# Nanobody substitutions against a Solimonas biotin carboxyl carrier protein

The target was the biotin carboxyl carrier protein subunit of Solimonas acetyl-CoA carboxylase.

Target sequence: MSARHVRAPATGTVWQLAAELDAPLAAGSVVLYVESMKMEIPATMPQAGRVTAWLVRVGDAVEEGQPLAELG

Starting nanobody, numbered sequentially along the chain: QVQLQESGGGSVQPGGSLTLSCAASGYTDDDYIVGWFRQAPGKENEGVAAIHVKFGVTTYADSVKGRFTISRDNAKDTVYLRMNSLKPEDTAIYYCASDEEALALSLEYEYWGQGTQVTVSS

The predicted pose of the binder on its target:
Amino acid sequence: MSARHVRAPATGTVWQLAAELDAPLAAGSVVLYVESMKMEIPATMPQAGRVTAWLVRVGDAVEEGQPLAELG
Amino acid sequence: QVQLQESGGGSVQPGGSLTLSCAASGYTDDDYIVGWFRQAPGKENEGVAAIHVKFGVTTYADSVKGRFTISRDNAKDTVYLRMNSLKPEDTAIYYCASDEEALALSLEYEYWGQGTQVTVSS
């Protein structure tokens, strides 16, 4: 079953987006980084696909488990 | 069993405002998405706005950005759509829908309300 979202790996702040919309990505590719406790924690693709929409922007506060991007 | 009930529809003049409510029951947690959809006469159903109930993440269709605001009150298990600056083109039956994993504005939601009419006319 394919996941429809990339979800935040930790509570923190969106630090940097690392993918472009609609670009093909392999499983495990970094989509964005969340800063937590001064550490940059990658949020990664759960399977091959592409990011079709961002639900967050750099600087947004996020909670662990929160959807960050929609996948296609 | 999940059930959704819309309320707040009615008739207003162009430029007016209405707030729609979607009361949800039957979920065991708050990790789900509520979307508002609308269908005007002779047109296809379209996504309007969506909010993740747990996290508050919102998505809006381009046609309503800046005019509509989706919000939640989790103590009441209710999602609201505040519609400002209404235009005749906003006339439609409005539906709320919910799902645990839906893409925000897609029609692939599992549960649907019965709809509430909004009419914008002079």

All structures were computed rather than measured, so every effect on binding is a prediction.

## Mutant 1

Changing nanobody Phe55 to Glu and Glu101 to Phe was predicted to weaken binding greatly relative to the starting design. No reliable complex emerged. Phe55, in CDR2, had rested on the target loop at Glu63, Gly65, Gln66 and Pro67. Glu101, in CDR3, had hydrogen-bonded to target His5 and formed a salt bridge with Arg7. Adding an acid beside an acidic loop and removing one near Arg7 could each have been costly.

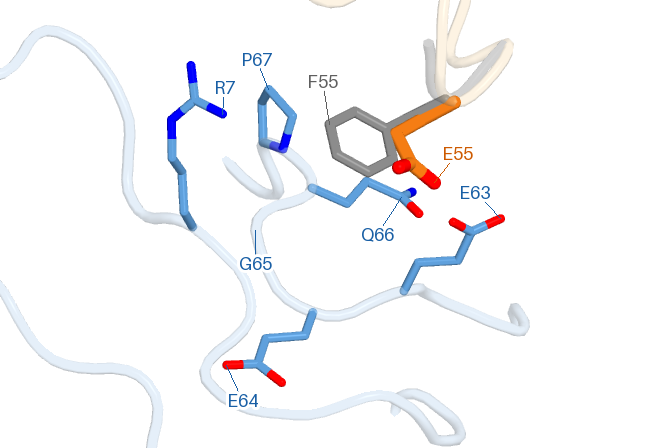
Phe55 to Glu, overlaid on the earlier pose near target Glu63 to Pro67 (old side chain gray, new orange, target blue). Throughout, dashed lines are the polar contacts of just the one model drawn; a bond that most other predictions lack is treated as absent in the text.

## Mutant 2

His52 to Val with Phe55 to Thr was expected to reduce affinity sharply. The mutant could not be placed with confidence. Both original CDR2 rings had touched target Pro67, and small branched side chains probably covered that loop less well.

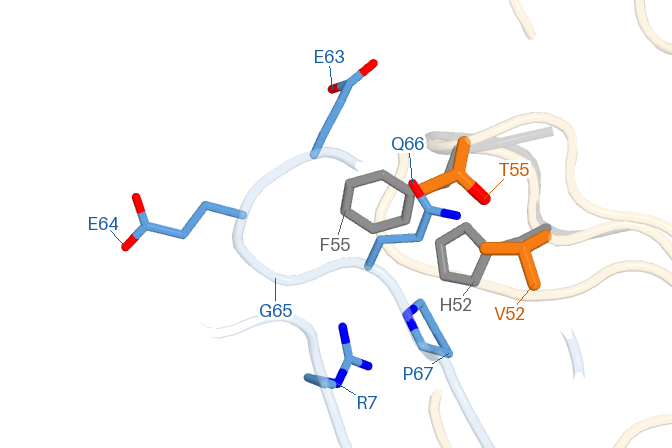
His52 to Val and Phe55 to Thr, overlaid on the earlier pose near target Glu63 to Pro67.

## Mutant 3

In CDR3, Glu101 to Asp with Leu103 to Asn was predicted to be very harmful. The binding mode became uncertain. Leu103 had lain against target Arg4 and Glu70, and polar Asn may have replaced that packing poorly. Asp kept the charge at 101 with a shorter reach.

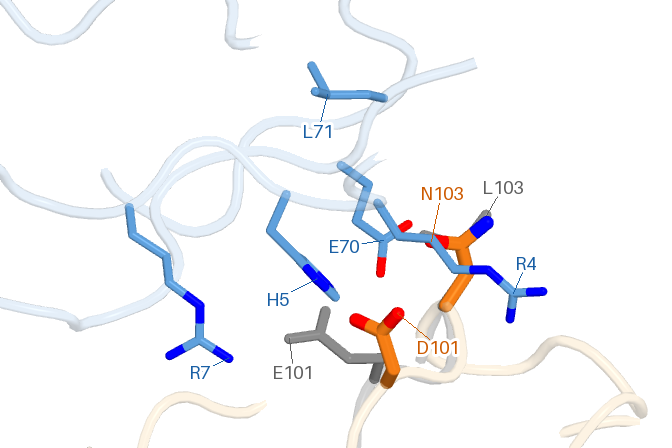
Glu101 to Asp and Leu103 to Asn, overlaid on the earlier pose near target Arg4, His5, Arg7 and Glu70.

## Mutant 4

With Glu101 changed to Leu and Leu103 to Met, the nanobody was predicted to bind far more weakly. No dependable pose was found. Met kept position 103 nonpolar, but a Leu side chain could neither pair with target Arg7 nor hydrogen-bond to His5, making it the likelier liability.

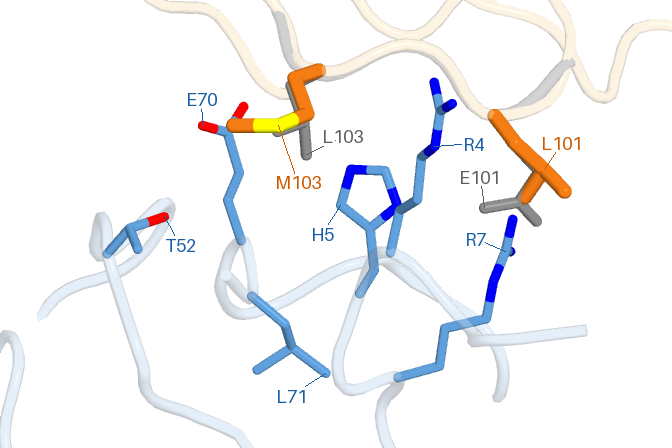
Glu101 to Leu and Leu103 to Met, overlaid on the earlier pose near target Arg4, His5, Arg7 and Glu70.

## Mutant 5

Ile33 to Leu with Phe55 to Trp was predicted to diminish binding severely. Docking was again uncertain. Ile33, in CDR1, had only grazed target His5. The larger Trp may have fitted the target loop poorly, or Leu may have disturbed the nanobody's own packing.

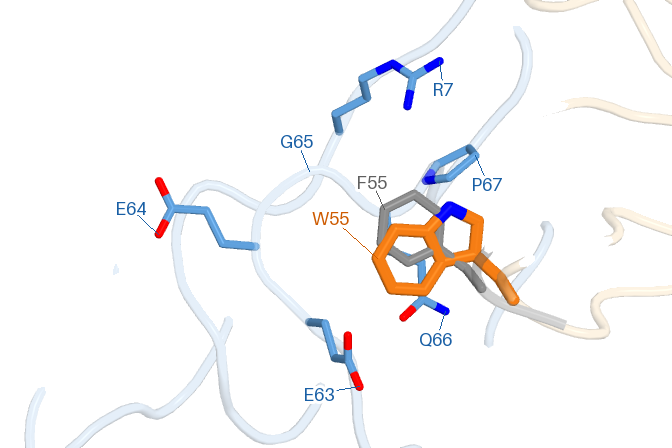
Phe55 to Trp near target Glu63 to Pro67.

## Mutant 6

Glu101 to Asp with Leu103 to Pro was predicted to strengthen binding, and this mutant became the running best. Asp101 kept the bonds to target His5 and Arg7, packed against Arg4, and added hydrogen bonds involving its own backbone with His5 and the target backbone at Arg4. Pro103 touched Arg4, without Leu's contact with Glu70.

Mutant 3 differed only by Asn at 103, so Pro was favored over Asn alongside Asp101. Its rigid ring may have held CDR3 in a shape suited to these bonds.

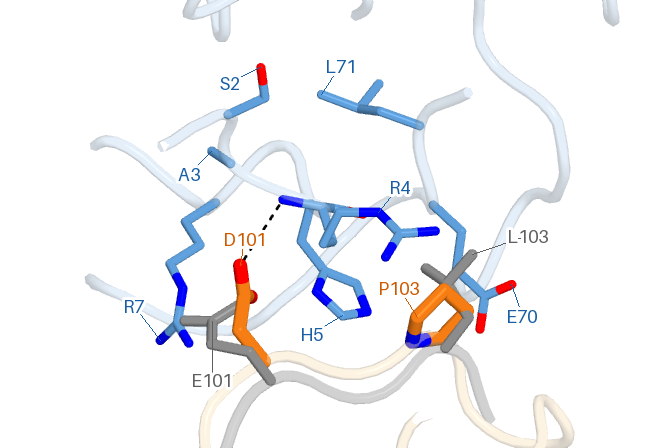
Glu101 to Asp and Leu103 to Pro near target Arg4, His5, Arg7 and Glu70.

## Mutant 7

Asp31 to Asn with Ala104 to Pro was expected to reduce affinity far below that of the running best. No convincing complex formed. Asp31, in CDR1, had made a salt bridge with target Arg7, which neutral Asn cannot do. The Ala104 backbone had hydrogen-bonded to target Glu70, and Pro lacks an amide hydrogen to donate. Either loss could have mattered.

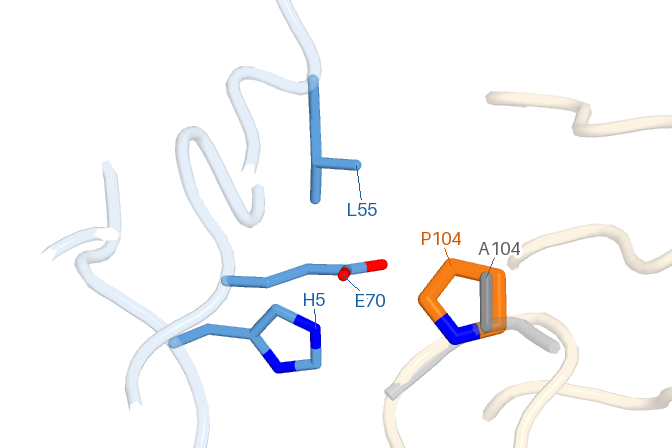
Ala104 to Pro near target His5, Leu55 and Glu70.

## Mutant 8

Replacing both Phe55 and Pro103 with Tyr was predicted to weaken binding substantially. Tyr55 kept its loop packing and hydrogen-bonded to the target Gly65 backbone. Tyr103 touched target Arg4, Glu70 and Leu71, bonding to the Leu71 backbone. However, Asp101 lost the two backbone-mediated bonds with target Arg4 and His5, suggesting that the new contacts came at the expense of CDR3's fit.

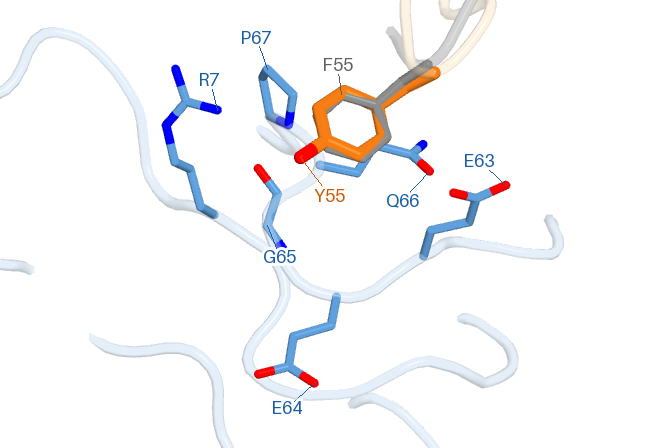
Phe55 to Tyr near target Glu63 to Pro67.

## Mutant 9

Asp31 to Asn with Asp101 to Glu was predicted to be strongly harmful. The pose could not be trusted. Both original residues had paired with target Arg7. Asn removed one charge, while the longer Glu may have upset the close bonding to target Arg4 and His5.

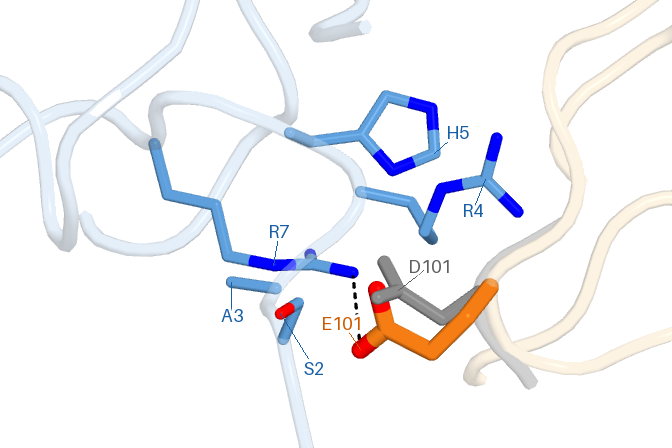
Asp101 to Glu near target Arg4, His5 and Arg7.

## Mutant 10

Two CDR3 substitutions, Glu100 to Arg and Leu107 to Gly, were predicted to boost binding, and both entered the running best. Position 100 only brushed target Arg7 before and after, and position 107 made no lasting contact in either form. The contacts did not explain the gain.

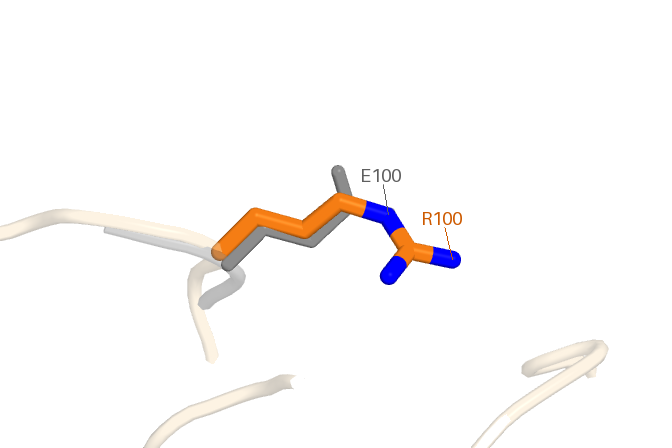
Glu100 to Arg, with no target residue close enough to be drawn.

## Mutant 11

A mutant carrying Phe55 to Tyr and Thr59 to Ser was predicted to bind much more weakly than the running best. Tyr55 retained the loop packing and hydrogen-bonded to the target Glu64 backbone. Ser59, in CDR2, skimmed target Leu55 as Thr had. No lost contact accounted for the decline, although Tyr55 had now appeared in two poor mutants.

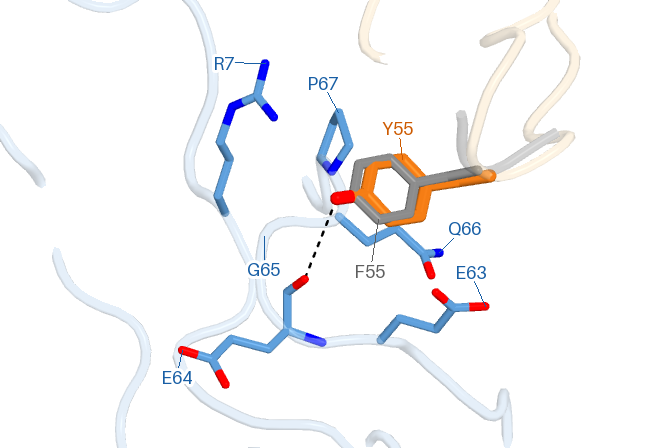
Phe55 to Tyr near target Glu63 to Pro67.

## Mutant 12

Phe55 to Ile with Pro103 to Phe was expected to reduce affinity drastically. The model settled on no clear binding mode. Ile lacked the flat face that had covered the target loop. Phe may have been too bulky or too flexible to replace Pro103, which in the running best touched target Arg4 and Glu70.

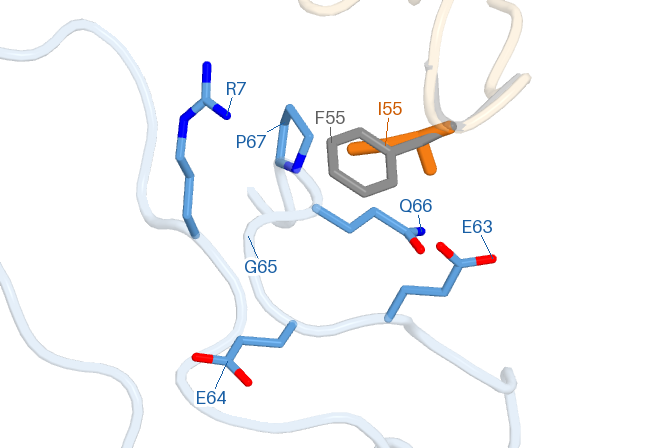
Phe55 to Ile, overlaid on the earlier pose near target Glu63 to Pro67.

## Mutant 13

A large loss of affinity was predicted for Asp31 to Val with Ala104 to Gly. The nanobody's placement was unreliable. Val could not keep the salt bridge with target Arg7, and Gly may have loosened the backbone that had bonded to target Glu70.

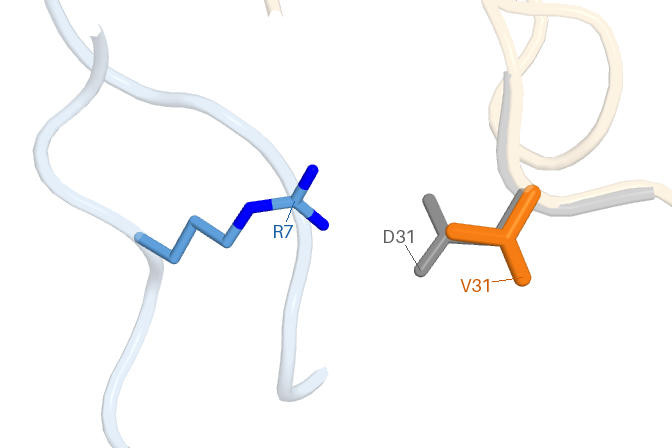
Asp31 to Val, overlaid on the earlier pose near target Arg7.

## Mutant 14

His52 to Tyr with Ala104 to Gln was predicted to diminish binding markedly. Tyr52 still rested on target Pro67, and Gln104 kept the backbone bond to target Glu70. Both side chains were larger, but the unchanged contacts gave no explanation.

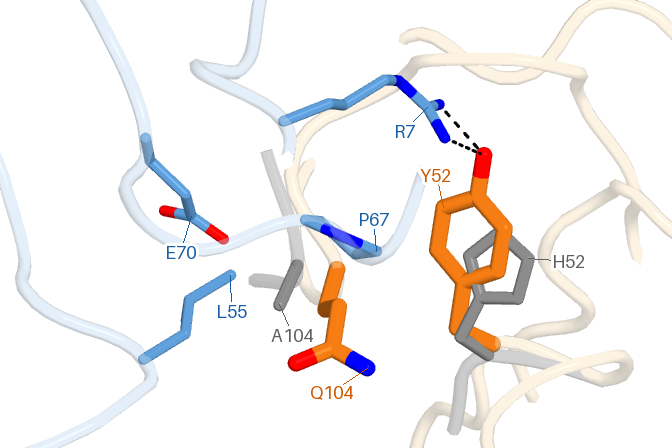
His52 to Tyr and Ala104 to Gln near target Arg7, Leu55, Pro67 and Glu70.

## Mutant 15

Val57 to Met with Ala104 to Lys was predicted to weaken binding greatly. In CDR2, Met57 added target Pro67 to Val's contact with Gln66. Lys104 kept the backbone bond to target Glu70 and packed against Leu55 and Glu70. These extra contacts did not explain the loss, though confining long, flexible side chains can carry a cost.

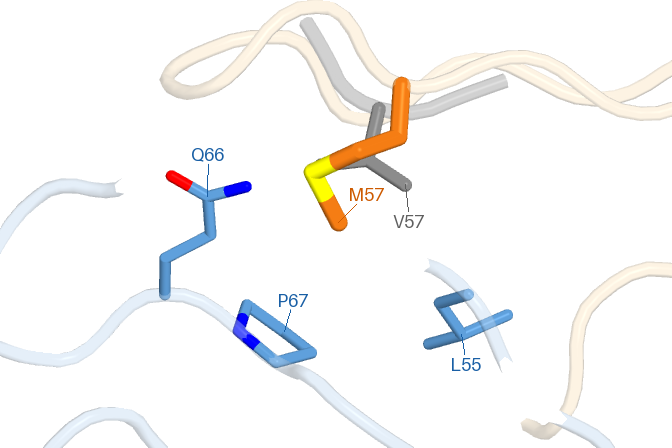
Val57 to Met near target Leu55, Gln66 and Pro67.

## Mutant 16

His52 to Phe with Thr59 to Ser was expected to enhance affinity, and both substitutions were kept. Phe52 retained target Pro67 and also reached His5, while Ser59 remained marginal to target Leu55. A nonpolar ring spanning two target rings was a plausible source of the gain, but neither substitution was tested alone.

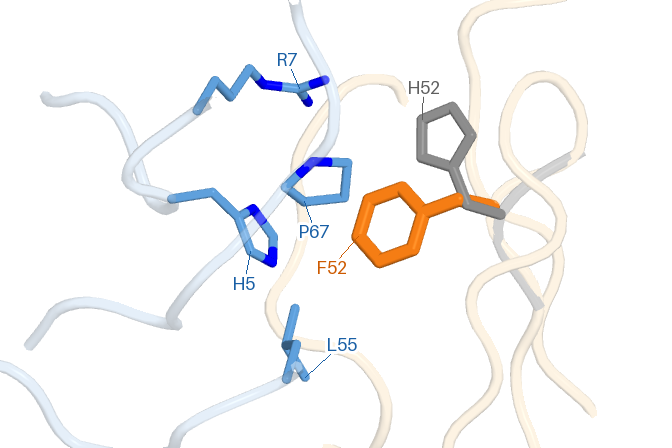
His52 to Phe near target His5, Arg7, Leu55 and Pro67.

## Final design and target preferences

Mutant 16 was the overall best and was predicted to bind far more tightly than the starting design. It carried His52 to Phe, Thr59 to Ser, Glu100 to Arg, Glu101 to Asp, Leu103 to Pro and Leu107 to Gly. Its confidently modeled interface also included a salt bridge between nanobody Glu108 and target Arg4.

Final sequence: QVQLQESGGGSVQPGGSLTLSCAASGYTDDDYIVGWFRQAPGKENEGVAAIFVKFGVTSYADSVKGRFTISRDNAKDTVYLRMNSLKPEDTAIYYCASDRDAPALSGEYEYWGQGTQVTVSS

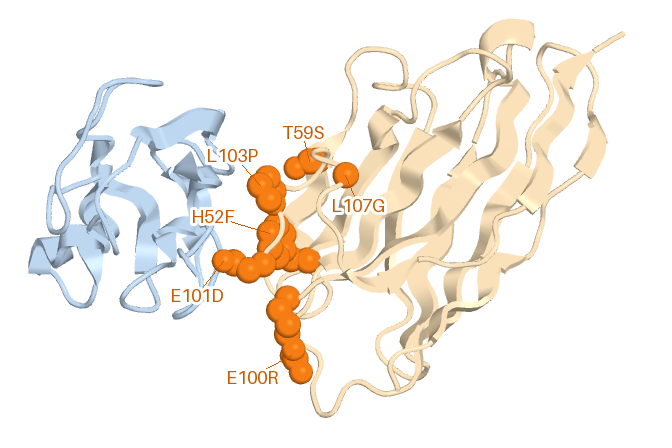
The final complex, with the target pale blue, the nanobody pale orange and substituted side chains as orange spheres.

The predictions favored acidic nanobody residues facing the target's arginines: Asp31 and Asp101 at Arg7, and Glu108 at Arg4. Short Asp101, accompanied by compact Pro103, also bonded closely to target Arg4 and His5. Nonpolar CDR2 side chains suited the neighboring surface, with Phe52 on target His5 and Pro67, Phe55 across the Glu63 to Pro67 loop, and Val57 on Gln66. Small Ala104 supplied a backbone bond to target Glu70.

The predictions disfavored mutants that removed the charge at nanobody position 31 or 101, placed an aromatic residue at 103, or replaced Phe55 or Ala104, even when they added contacts. Because all substitutions were made in pairs, these single-position preferences remained inferences.